# Mutating an antibody Fv against a Tissierellia DUF1232 protein

The surface covered by the antibody was mostly helical. It took in a basic stretch near the target's N-terminus, a helix near the C-terminus bearing both hydrophobic and charged side chains, and a small patch from the middle of the chain. The target was a DUF1232 domain-containing protein from Tissierellia, possibly just one domain of it.

Target sequence: MKIQPRRILYNLKTKAVEYYNNPQKLKALLESTNLTIKDNTQLANLIEDIQAMVSLVMDYTKKRYRSVSKTTIITIIAGLLYLVNPMDLIPDFFVGGFIYDAAVIGYVLTSIKDELDRYKEWKQI

Starting Fv: VH: EVKLLESGGGLVQPGGSQKLSCAASGFTFKDYLMSWVRQAPGKGLEWIGEILFTDSYINYTPSLKDKFIISRDNAKNTLYLQMSKVRSEDTALYYCARIHKDGMDYWGQGTTLTVSS VL: DIVMTQAAFSNPVTLGTSASISCRSSKSLTLSDGNTSLYWYLQKPGQSPQLLIYQLSNRASGVPDRFSSSGSGTDFTLRISRVEAEDVGVYYCAQAIQEPVTFGGGTKLEIK

Here is the predicted structure of the unmutated complex.
């Protein structure tokens, strides 16, 4: 079976909508993301961007930053959901699992680059 | 101004190999996914594949993945396409493109590969 | 693979009038967040393709507002109001919902 990161990301958007609508689940996801990237050398090039995405979602949920679409937030949540629990999706990915984590996060970052850049400027990071 | 410039095309014998280059400027190359697309004479567009921020994951059209290798050098702002075992049907204009919002927002002028009969 | 289908030619149009170009996909391009993974490219004679429309209805930078795109599910239309001579070329639709990315065969817009 061929791993398709684009398809994986888009399929996760339904679950991401559930988290978007549930503050407790979303908070837990953000906490789990921070734990997942801690000391992760395979994601080192992406850690700052993942942290920025977590920060953006947190500022959004606290209504400190709302200049971003619902679609952008859902896309970020979908990527974080994969990152935290990739075993739900692909039984044989484990051999090269972090390669596919980087791919899914890469597609998220490409999708939201403008929005994330604007957020970083607003946040002064 | 975003600029992409392909090079390395030319005449190649059947069964041969060729490496195409795409020089990028006017944007932070390492922050963008990149793609190769080709167009045979008088034909439409065919996606070859795309590469993430590094060589960590490369996505190919399935029929091409055993012949073509996409790579990038972020220090040189350059995208590459290594082709092997070329045949006459690989004769085409080869474009590199930058990916933004999952679309190809800037394209190079292309470089022509001609596989002699 | 998702097949993108276009007619090879549009009806020739008179300058200043409207043109429409149709595209059909073999699978729905609508994502669960409501976005649609549908793209339009223009290739003018002797030139590289250029992005016109991304994600169904968004115009790329520098694209005039006389270009618009609509549709849903599997049926899509690019509309060009007030066609100008510079609009001549081949229009390609494409999907990026799944790998591989695929293009339609292209529709040639001609001026009467």
């Amino acid at each position: 079976m061929k791993i398709q990161p684009r398809r994986i990301l888009y399929n996760l958007k339904t679950k991401a909508v559930e988290y978007y609508n549930n503050p407790q689940k979303l908070k837990a996801l953000l906490e789990s993301t921070n734990l997942t990237i801690k000391d992760n050398t395979q994601l080192a090039n992406l850690i700052e961007d993942i942290q920025a995405m977590v920060s953006l979602v947190m500022d959004y949920t606290k209504k400190r930053y709302r200049s971003v679409s619902k679609t952008t937030i859902i896309t970020i949540i979908a990527g974080l959901l994969y990152l935290v629990n990739p075993m739900d999706l692909i039984p044989d990915f484990f051999v090269g699992g972090f390669i596919y984590d980087a791919a899914v996060i890469g597609y998220v970052l490409t999708s939201i680059k403008d929005e994330l850049d604007r957020y970083k400027e607003w946040k002064q990071i | 101004e975003v600029k992409l410039l392909e090079s390395g095309g030319g005449l190649v014998q059947p069964g041969g190999s060729q490496k195409l280059s795409c020089a990028a400027s006017g944007f932070t190359f390492k922050d963008y996914l990149m793609s190769w697309v080709r167009q045979a004479p008088g034909k439409g567009l065919e996606w070859i594949g795309e590469i993430l921020f590094t060589d960590s994951y490369i996505n190919y059209t399935p029929s091409l993945k055993d012949k073509f290798i996409i790579s990038r050098d972020n220090a040189k702002n350059t995208l590459y396409l290594q082709m092997s075992k070329v045949r006459s049907e690989d004769t085409a204009l080869y474009y590199c493109a930058r990916i933004h919002k999952d679309g190809m927002d800037y394209w190079g002028q292309g470089t022509t590969l001609t596989v002699s009969s | 693979d998702i097949v993108m289908t276009q007619a090879a030619f549009s009806n020739p149009v008179t300058l200043g009038t409207s043109a429409s170009i149709s595209c059909r996909s073999s699978k729905s391009l609508t994502l669960s967040d409501g976005n649609t993974s549908l793209y339009w490219y223009l290739q003018k004679p002797g030139q590289s393709p250029q992005l016109l429309i991304y994600q169904l209805s968004n115009r790329a930078s520098g694209v005039p507002d006389r270009f618009s795109s609509s549709g849903s599910g599997t049926d899509f239309t690019l509309r060009i109001s007030r066609v100008e001579a510079e609009d001549v070329g081949v229009y390609y639709c494409a999907q990026a919902i799944q790998e591989p990315v695929t293009f339609g065969g292209g529709t040639k817009l001609e001026i009467k």

All structures were computer models, and every binding effect was predicted from them rather than measured. Antibody residues carry H: for the heavy chain or L: for the light chain, and unprefixed residues belong to the target. Numbering runs sequentially along each chain and follows no antibody scheme. Each mutation was made on, and compared with, the working design, meaning the best one up to that point.

## Design 1: L:p.Leu31Phe

L:Leu31, in CDR-L1, rested against Tyr10 of the target's N-terminal helix. Replacing it with phenylalanine was predicted to leave binding about the same. The ring kept the Tyr10 contact and also reached Lys13. The position seemed to accept either hydrophobic side chain without rewarding extra bulk, and leucine stayed.

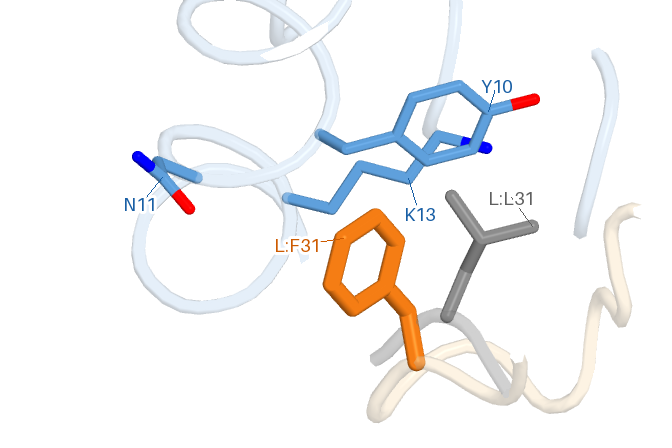
L:p.Leu31Phe near Tyr10, Asn11 and Lys13, with the old side chain in gray, the new one in orange and target residues in blue. Each close-up shows one of several predicted models, with close polar atoms joined by dashes; only those that persist from model to model count as bonds in the text.

## Design 2: H:p.Lys101Asn

In CDR-H3, H:Lys101 formed a salt bridge with Glu115 and a hydrogen bond to the backbone of Ser111. Asparagine here was predicted to weaken binding sharply, and the complex could not be modelled with confidence. Being short and neutral, it probably could not replace lysine's charged link to the acidic end of this helix. The mutation was dropped.

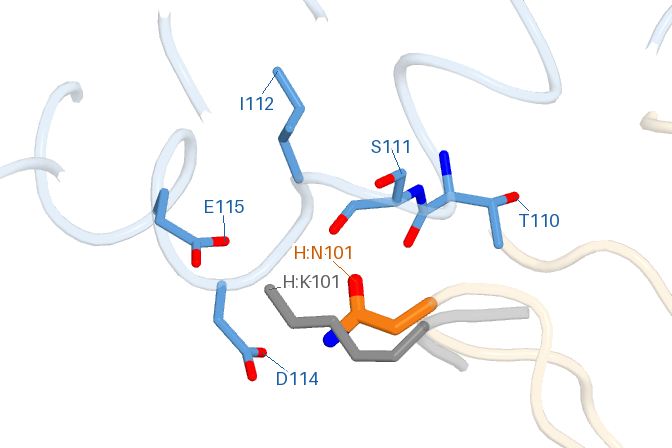
H:p.Lys101Asn overlaid on the earlier design's pose, near Ser111, Asp114 and Glu115.

## Design 3: H:p.Asp102Asn

The next CDR-H3 residue, H:Asp102, made a salt bridge with Arg6 and a hydrogen bond to Tyr10. Predicted binding hardly moved when it became asparagine. The amide hydrogen-bonded to Arg6, while the salt bridge and the Tyr10 bond disappeared. A neutral polar group apparently sufficed, perhaps because H:Glu50 also offered Arg6 a negative charge. The working design kept aspartate.

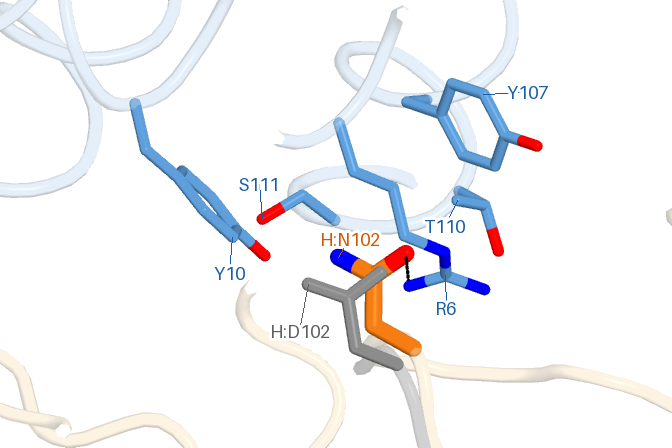
H:p.Asp102Asn with Arg6, Tyr10 and Tyr107.

## Design 4: H:p.Tyr57Met

H:Tyr57, in CDR-H2, lay against Pro5, Tyr100 and Ala103 and hydrogen-bonded to the backbone of Ile3. With methionine in its place, no appreciable change in binding was predicted. Of those partners, only Ala103 remained. Elsewhere, H:Lys101 gained contact with Ser111 and H:Leu33 lost contact with Thr110. Tyrosine's hydrogen bond thus looked dispensable, but the mutation offered no advantage and was not kept.

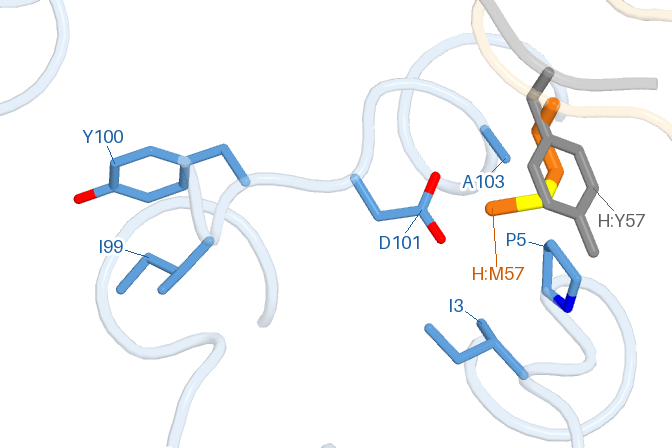
H:p.Tyr57Met among Ile3, Pro5, Tyr100 and Ala103.

## Design 5: H:p.Glu50Asp

H:Glu50, in CDR-H2, linked two target helices, forming a salt bridge with Arg6 while touching and hydrogen-bonding to Tyr107. Shortening it to aspartate was predicted to weaken binding greatly, and no reliable arrangement of the complex emerged. Since the charge was preserved, reach was the likely problem: one methylene less may have left the carboxylate short of its partners. Glutamate was retained.

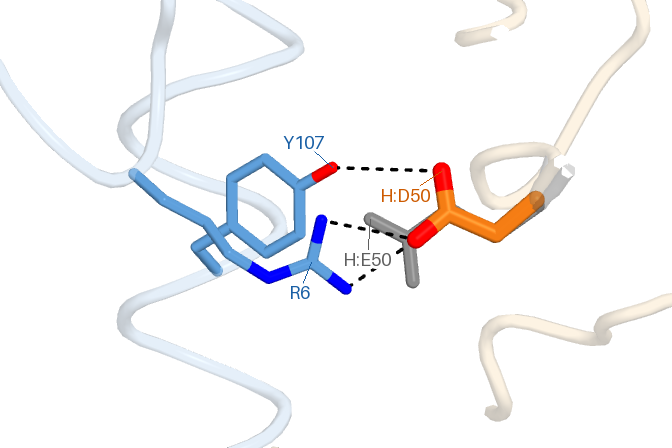
H:p.Glu50Asp with Arg6 and Tyr107.

## Design 6: H:p.Glu50Pro

The same glutamate, with its bonds to Arg6 and Tyr107, was next changed to proline. This was predicted to weaken binding severely and left the binding mode uncertain. Proline lacks a carboxylate and may also have strained the local backbone. Together with the aspartate result, this suggested a need for an acidic group at glutamate's full length, so H:Glu50 stayed.

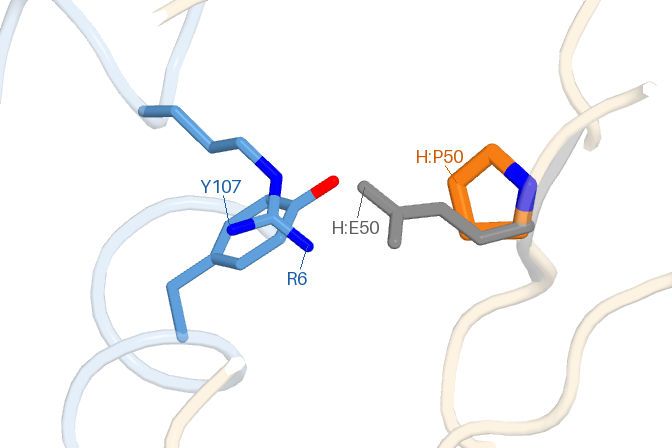
H:p.Glu50Pro superimposed on the earlier design's pose, beside Arg6 and Tyr107.

## Design 7: H:p.Lys101Leu

Leucine was tried in place of H:Lys101, the partner of Glu115 and the Ser111 backbone. The mutation was predicted to weaken binding substantially and was discarded, with no trustworthy model of its contacts. Neither a polar nor a hydrophobic neutral residue had replaced lysine, which pointed to its long reach and positive tip as the important features.

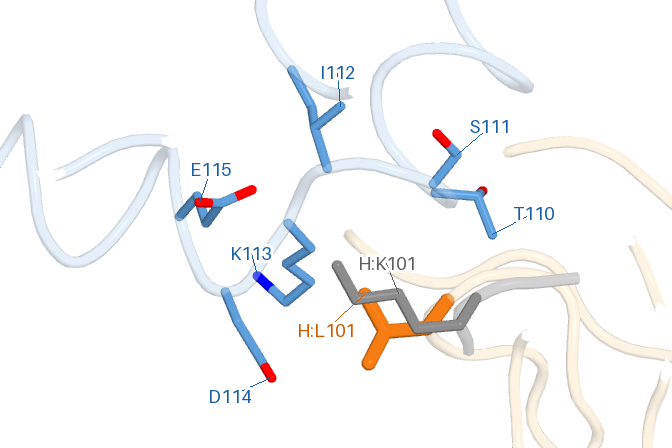
H:p.Lys101Leu near Ser111, Lys113, Asp114 and Glu115.

## Design 8: L:p.Glu99Met

In CDR-L3, L:Glu99 touched Gln4 and Arg6. Its backbone hydrogen-bonded to Gln4, and it also bonded to the backbone of Arg6. Methionine was predicted to weaken binding by a wide margin, and the antibody could not be placed confidently. Although similar in length, methionine presumably could not supply the polar bonding or negative charge suited to the start of this basic helix. It was not adopted.

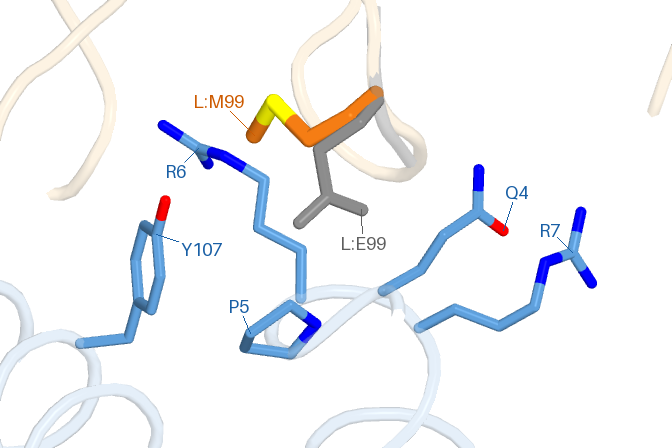
L:p.Glu99Met laid over the earlier design's pose, near Gln4, Pro5, Arg6 and Arg7.

## Design 9: L:p.Gln98Trp

Neighbouring L:Gln98 lay along Arg7 and hydrogen-bonded to it. A tryptophan there was predicted to weaken binding. The indole still touched Arg7, but the hydrogen bond was gone, as were the H:Asn59 bond to Tyr107 and the packing of L:Asp33 against Lys13. The bulky ring may have shifted the wider interface as well as removing a polar contact. Glutamine remained.

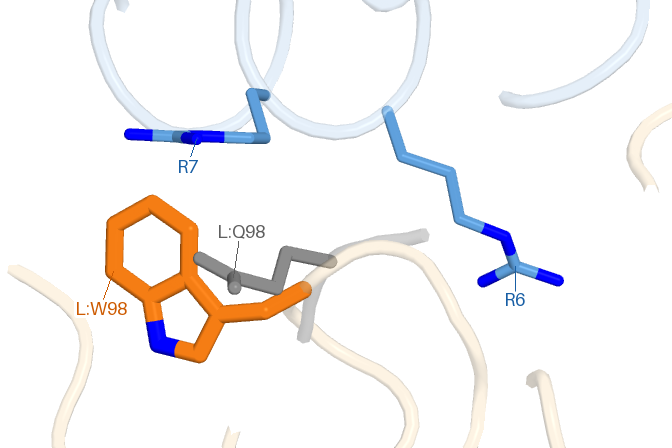
L:p.Gln98Trp beside Arg6 and Arg7.

## Design 10: L:p.Asp33Ser

L:Asp33, in CDR-L1, sat against Lys13 and Ile74 and formed a salt bridge with that lysine. The change to serine was predicted to weaken binding markedly, and no dependable model of the complex resulted. Serine can hydrogen-bond but carries no charge, so loss of the Lys13 pairing was the likeliest cause. The mutation was set aside.

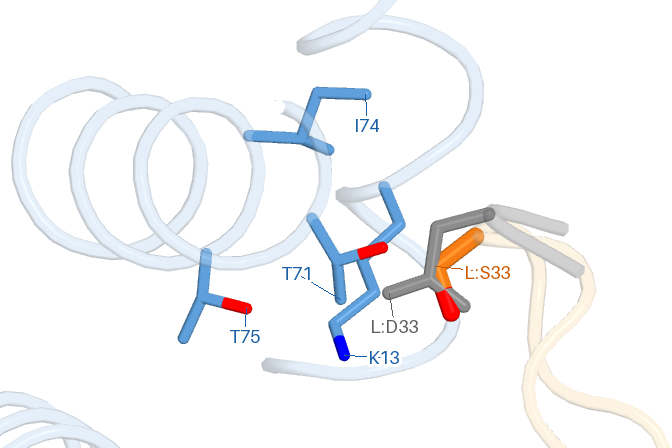
L:p.Asp33Ser overlaid on the earlier design's pose, near Lys13, Thr71 and Ile74.

## Design 11: L:p.Asp33Pro

Proline then replaced the same aspartate, which contacted Lys13 and Ile74. It too was predicted to weaken binding greatly, leaving the antibody's placement unresolved. Proline may have distorted the loop, but the simplest reading of both substitutions was that Lys13 needed an acidic partner. The working design was still the starting Fv.

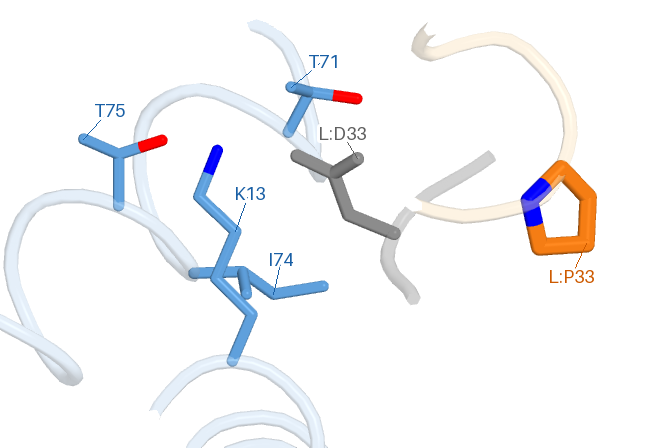
L:p.Asp33Pro set on the earlier design's pose, with Lys13, Ile74 and Thr75.

## Design 12: L:p.Ile97Met

L:Ile97, in CDR-L3, packed against Tyr10. Exchanging it for methionine was predicted to strengthen binding, and this became the working design.

L:Met97 still touched only Tyr10, but other contacts shifted. H:Tyr57 now packed against Ile3, L:Asn35 reached Thr71, and L:Glu99 gained a hydrogen bond to the Arg7 backbone. Hydrogen bonds from H:Asp102 to Tyr10 and from L:Ser32 to the Thr14 backbone were lost. The flexible, unbranched side chain may have let the Fv settle more comfortably, though the contacts alone did not explain the gain.

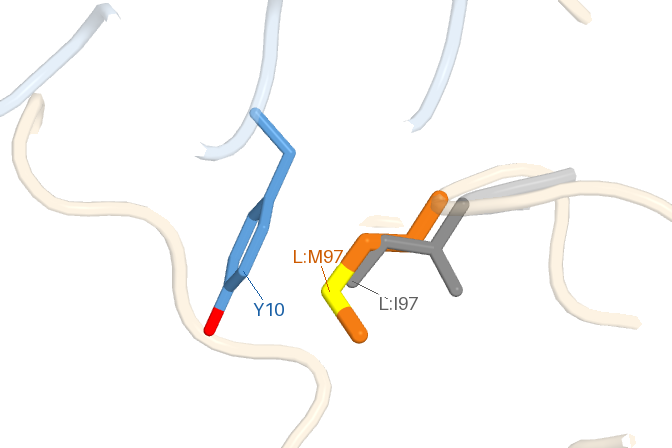
L:p.Ile97Met against Tyr10.

## Design 13: H:p.Lys101Asn

With L:Met97 carried forward, asparagine was tested again at H:Lys101, which still bonded to Glu115 and the Ser111 backbone. Once more it was predicted to weaken binding sharply, without yielding a credible complex. The light-chain change had apparently not eased the need for a long, positively charged residue here, and lysine stayed.

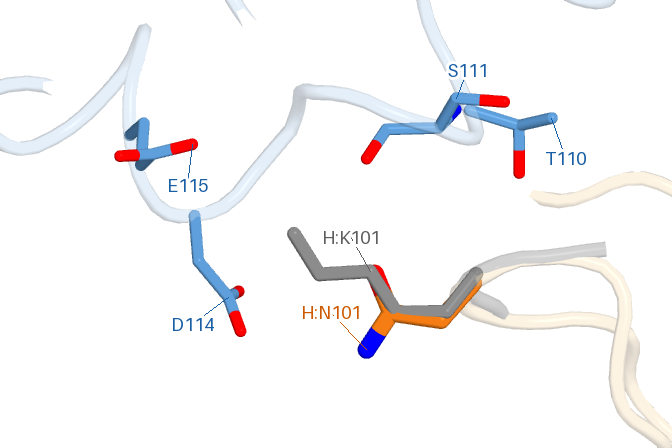
H:p.Lys101Asn near Thr110, Ser111, Asp114 and Glu115.

## Design 14: H:p.Asp31Leu

In the working design, H:Asp31 of CDR-H1 formed a salt bridge with Lys113. Leucine was predicted to weaken binding drastically, and its contacts could not be modelled reliably. Putting a hydrophobic group beside the lysine's charge probably sacrificed a useful attraction. That reading was tentative, because the starting model had lacked this salt bridge. Aspartate was kept.

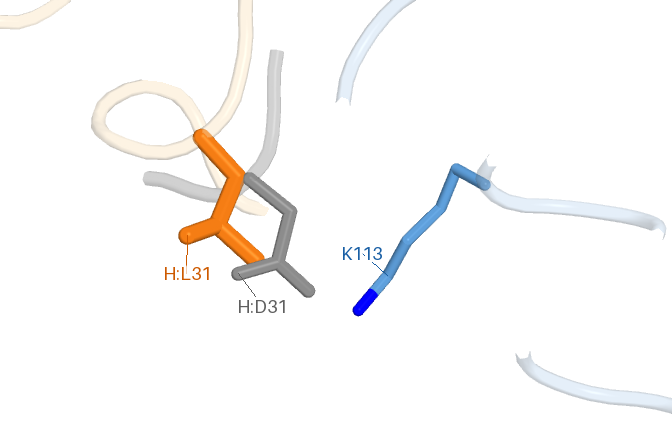
H:p.Asp31Leu beside Lys113.

## Design 15: H:p.Leu33Tyr

H:Leu33, also in CDR-H1, fitted against Tyr107 and Thr110 on the C-terminal helix. Enlarging it to tyrosine was predicted to weaken binding heavily, and no convincing bound structure was obtained. The longer, rigid ring probably had too little room against the helix face. Leucine was left in place.

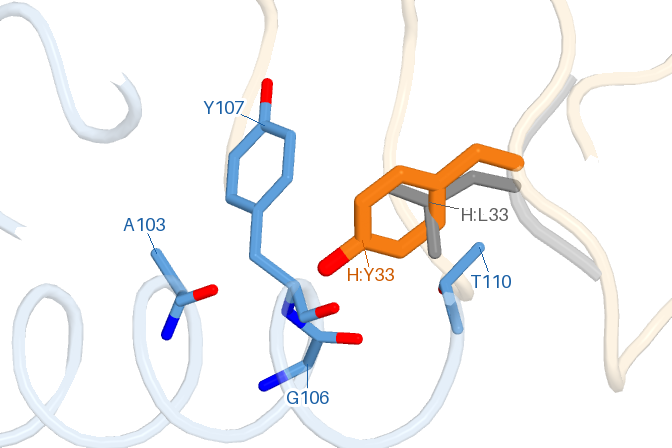
H:p.Leu33Tyr near Ala103, Gly106, Tyr107 and Thr110.

## Design 16: H:p.Phe53Tyr

H:Phe53, in CDR-H2, covered Leu46 and Gly106 in the working design. Adding a hydroxyl to make tyrosine was predicted to weaken binding. The ring kept Gly106 but lost Leu46. H:Glu50 also lost its packing and hydrogen bond with Tyr107, which gained a bond to H:Asp102. The hydroxyl may have suited this nonpolar patch poorly and displaced the loop, so phenylalanine was retained.

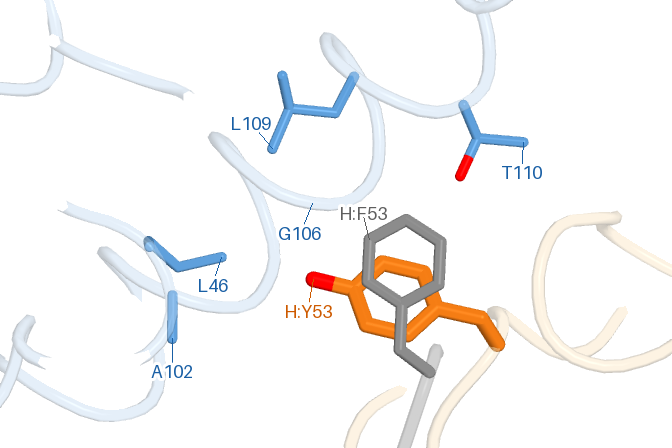
H:p.Phe53Tyr with Leu46, Gly106 and Leu109.

## Design 17: H:p.Tyr57Phe

H:Tyr57 now touched Lys2, Ile3, Pro5, Tyr100 and Ala103, and hydrogen-bonded to the Ile3 backbone. Removing its hydroxyl to give phenylalanine was predicted to strengthen binding, and the mutation joined the working design.

H:Phe57 kept Ile3, Pro5 and Ala103 and reached Tyr107, giving up Lys2, Tyr100 and the hydrogen bond. The H:Asp102 backbone also gained a bond to Arg6. As with methionine earlier, the hydroxyl appeared unnecessary. Phenylalanine preserved the broad ring that methionine lacked, which may have filled this largely nonpolar site better, although the two were tested on different backgrounds.

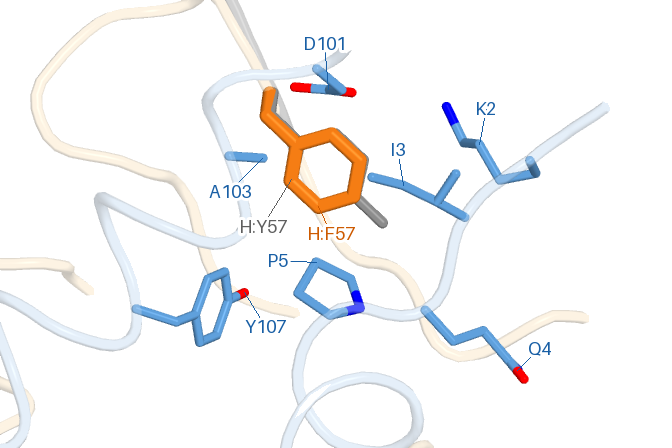
H:p.Tyr57Phe among Ile3, Pro5, Ala103 and Tyr107.

## The resulting Fv

The best design combined L:p.Ile97Met and H:p.Tyr57Phe. Together they were predicted to strengthen binding greatly relative to the start, although confidence in the modelled interface was only moderate.

Final Fv: VH: EVKLLESGGGLVQPGGSQKLSCAASGFTFKDYLMSWVRQAPGKGLEWIGEILFTDSFINYTPSLKDKFIISRDNAKNTLYLQMSKVRSEDTALYYCARIHKDGMDYWGQGTTLTVSS VL: DIVMTQAAFSNPVTLGTSASISCRSSKSLTLSDGNTSLYWYLQKPGQSPQLLIYQLSNRASGVPDRFSSSGSGTDFTLRISRVEAEDVGVYYCAQAMQEPVTFGGGTKLEIK

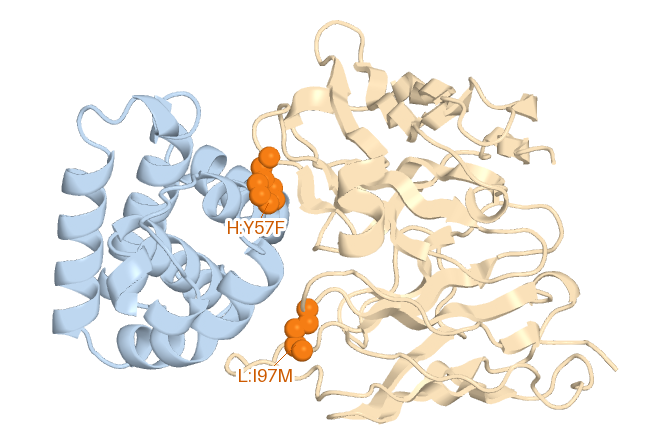
The whole final complex, with the target in pale blue, the antibody in pale orange and side chains that differ from the start as orange spheres.

## What this target wanted from a binder

The predictions favored keeping well-placed charged and polar partners. H:Glu50 reached Arg6 and Tyr107, H:Lys101 met Glu115, L:Asp33 paired with Lys13, and L:Glu99 bonded to the backbone around Arg6. H:Asp31 also seemed important, though its bridge to Lys113 was absent from the final model. Glutamine suited Arg7 better than tryptophan at L:98. Not every salt bridge appeared necessary, since H:Asp102 tolerated asparagine.

At the hydrophobic positions, the predictions favored fit over size: leucine at H:33 against Tyr107 and Thr110, phenylalanine at H:53 over Gly106, phenylalanine at H:57 among Ile3, Pro5, Ala103 and Tyr107, and methionine at L:97 against Tyr10. Either leucine or phenylalanine served at L:31. They argued against neutralizing the key charges, shortening H:Glu50, placing large rings at H:33 or L:98, and carrying a hydroxyl on the aromatic rings at H:53 and H:57.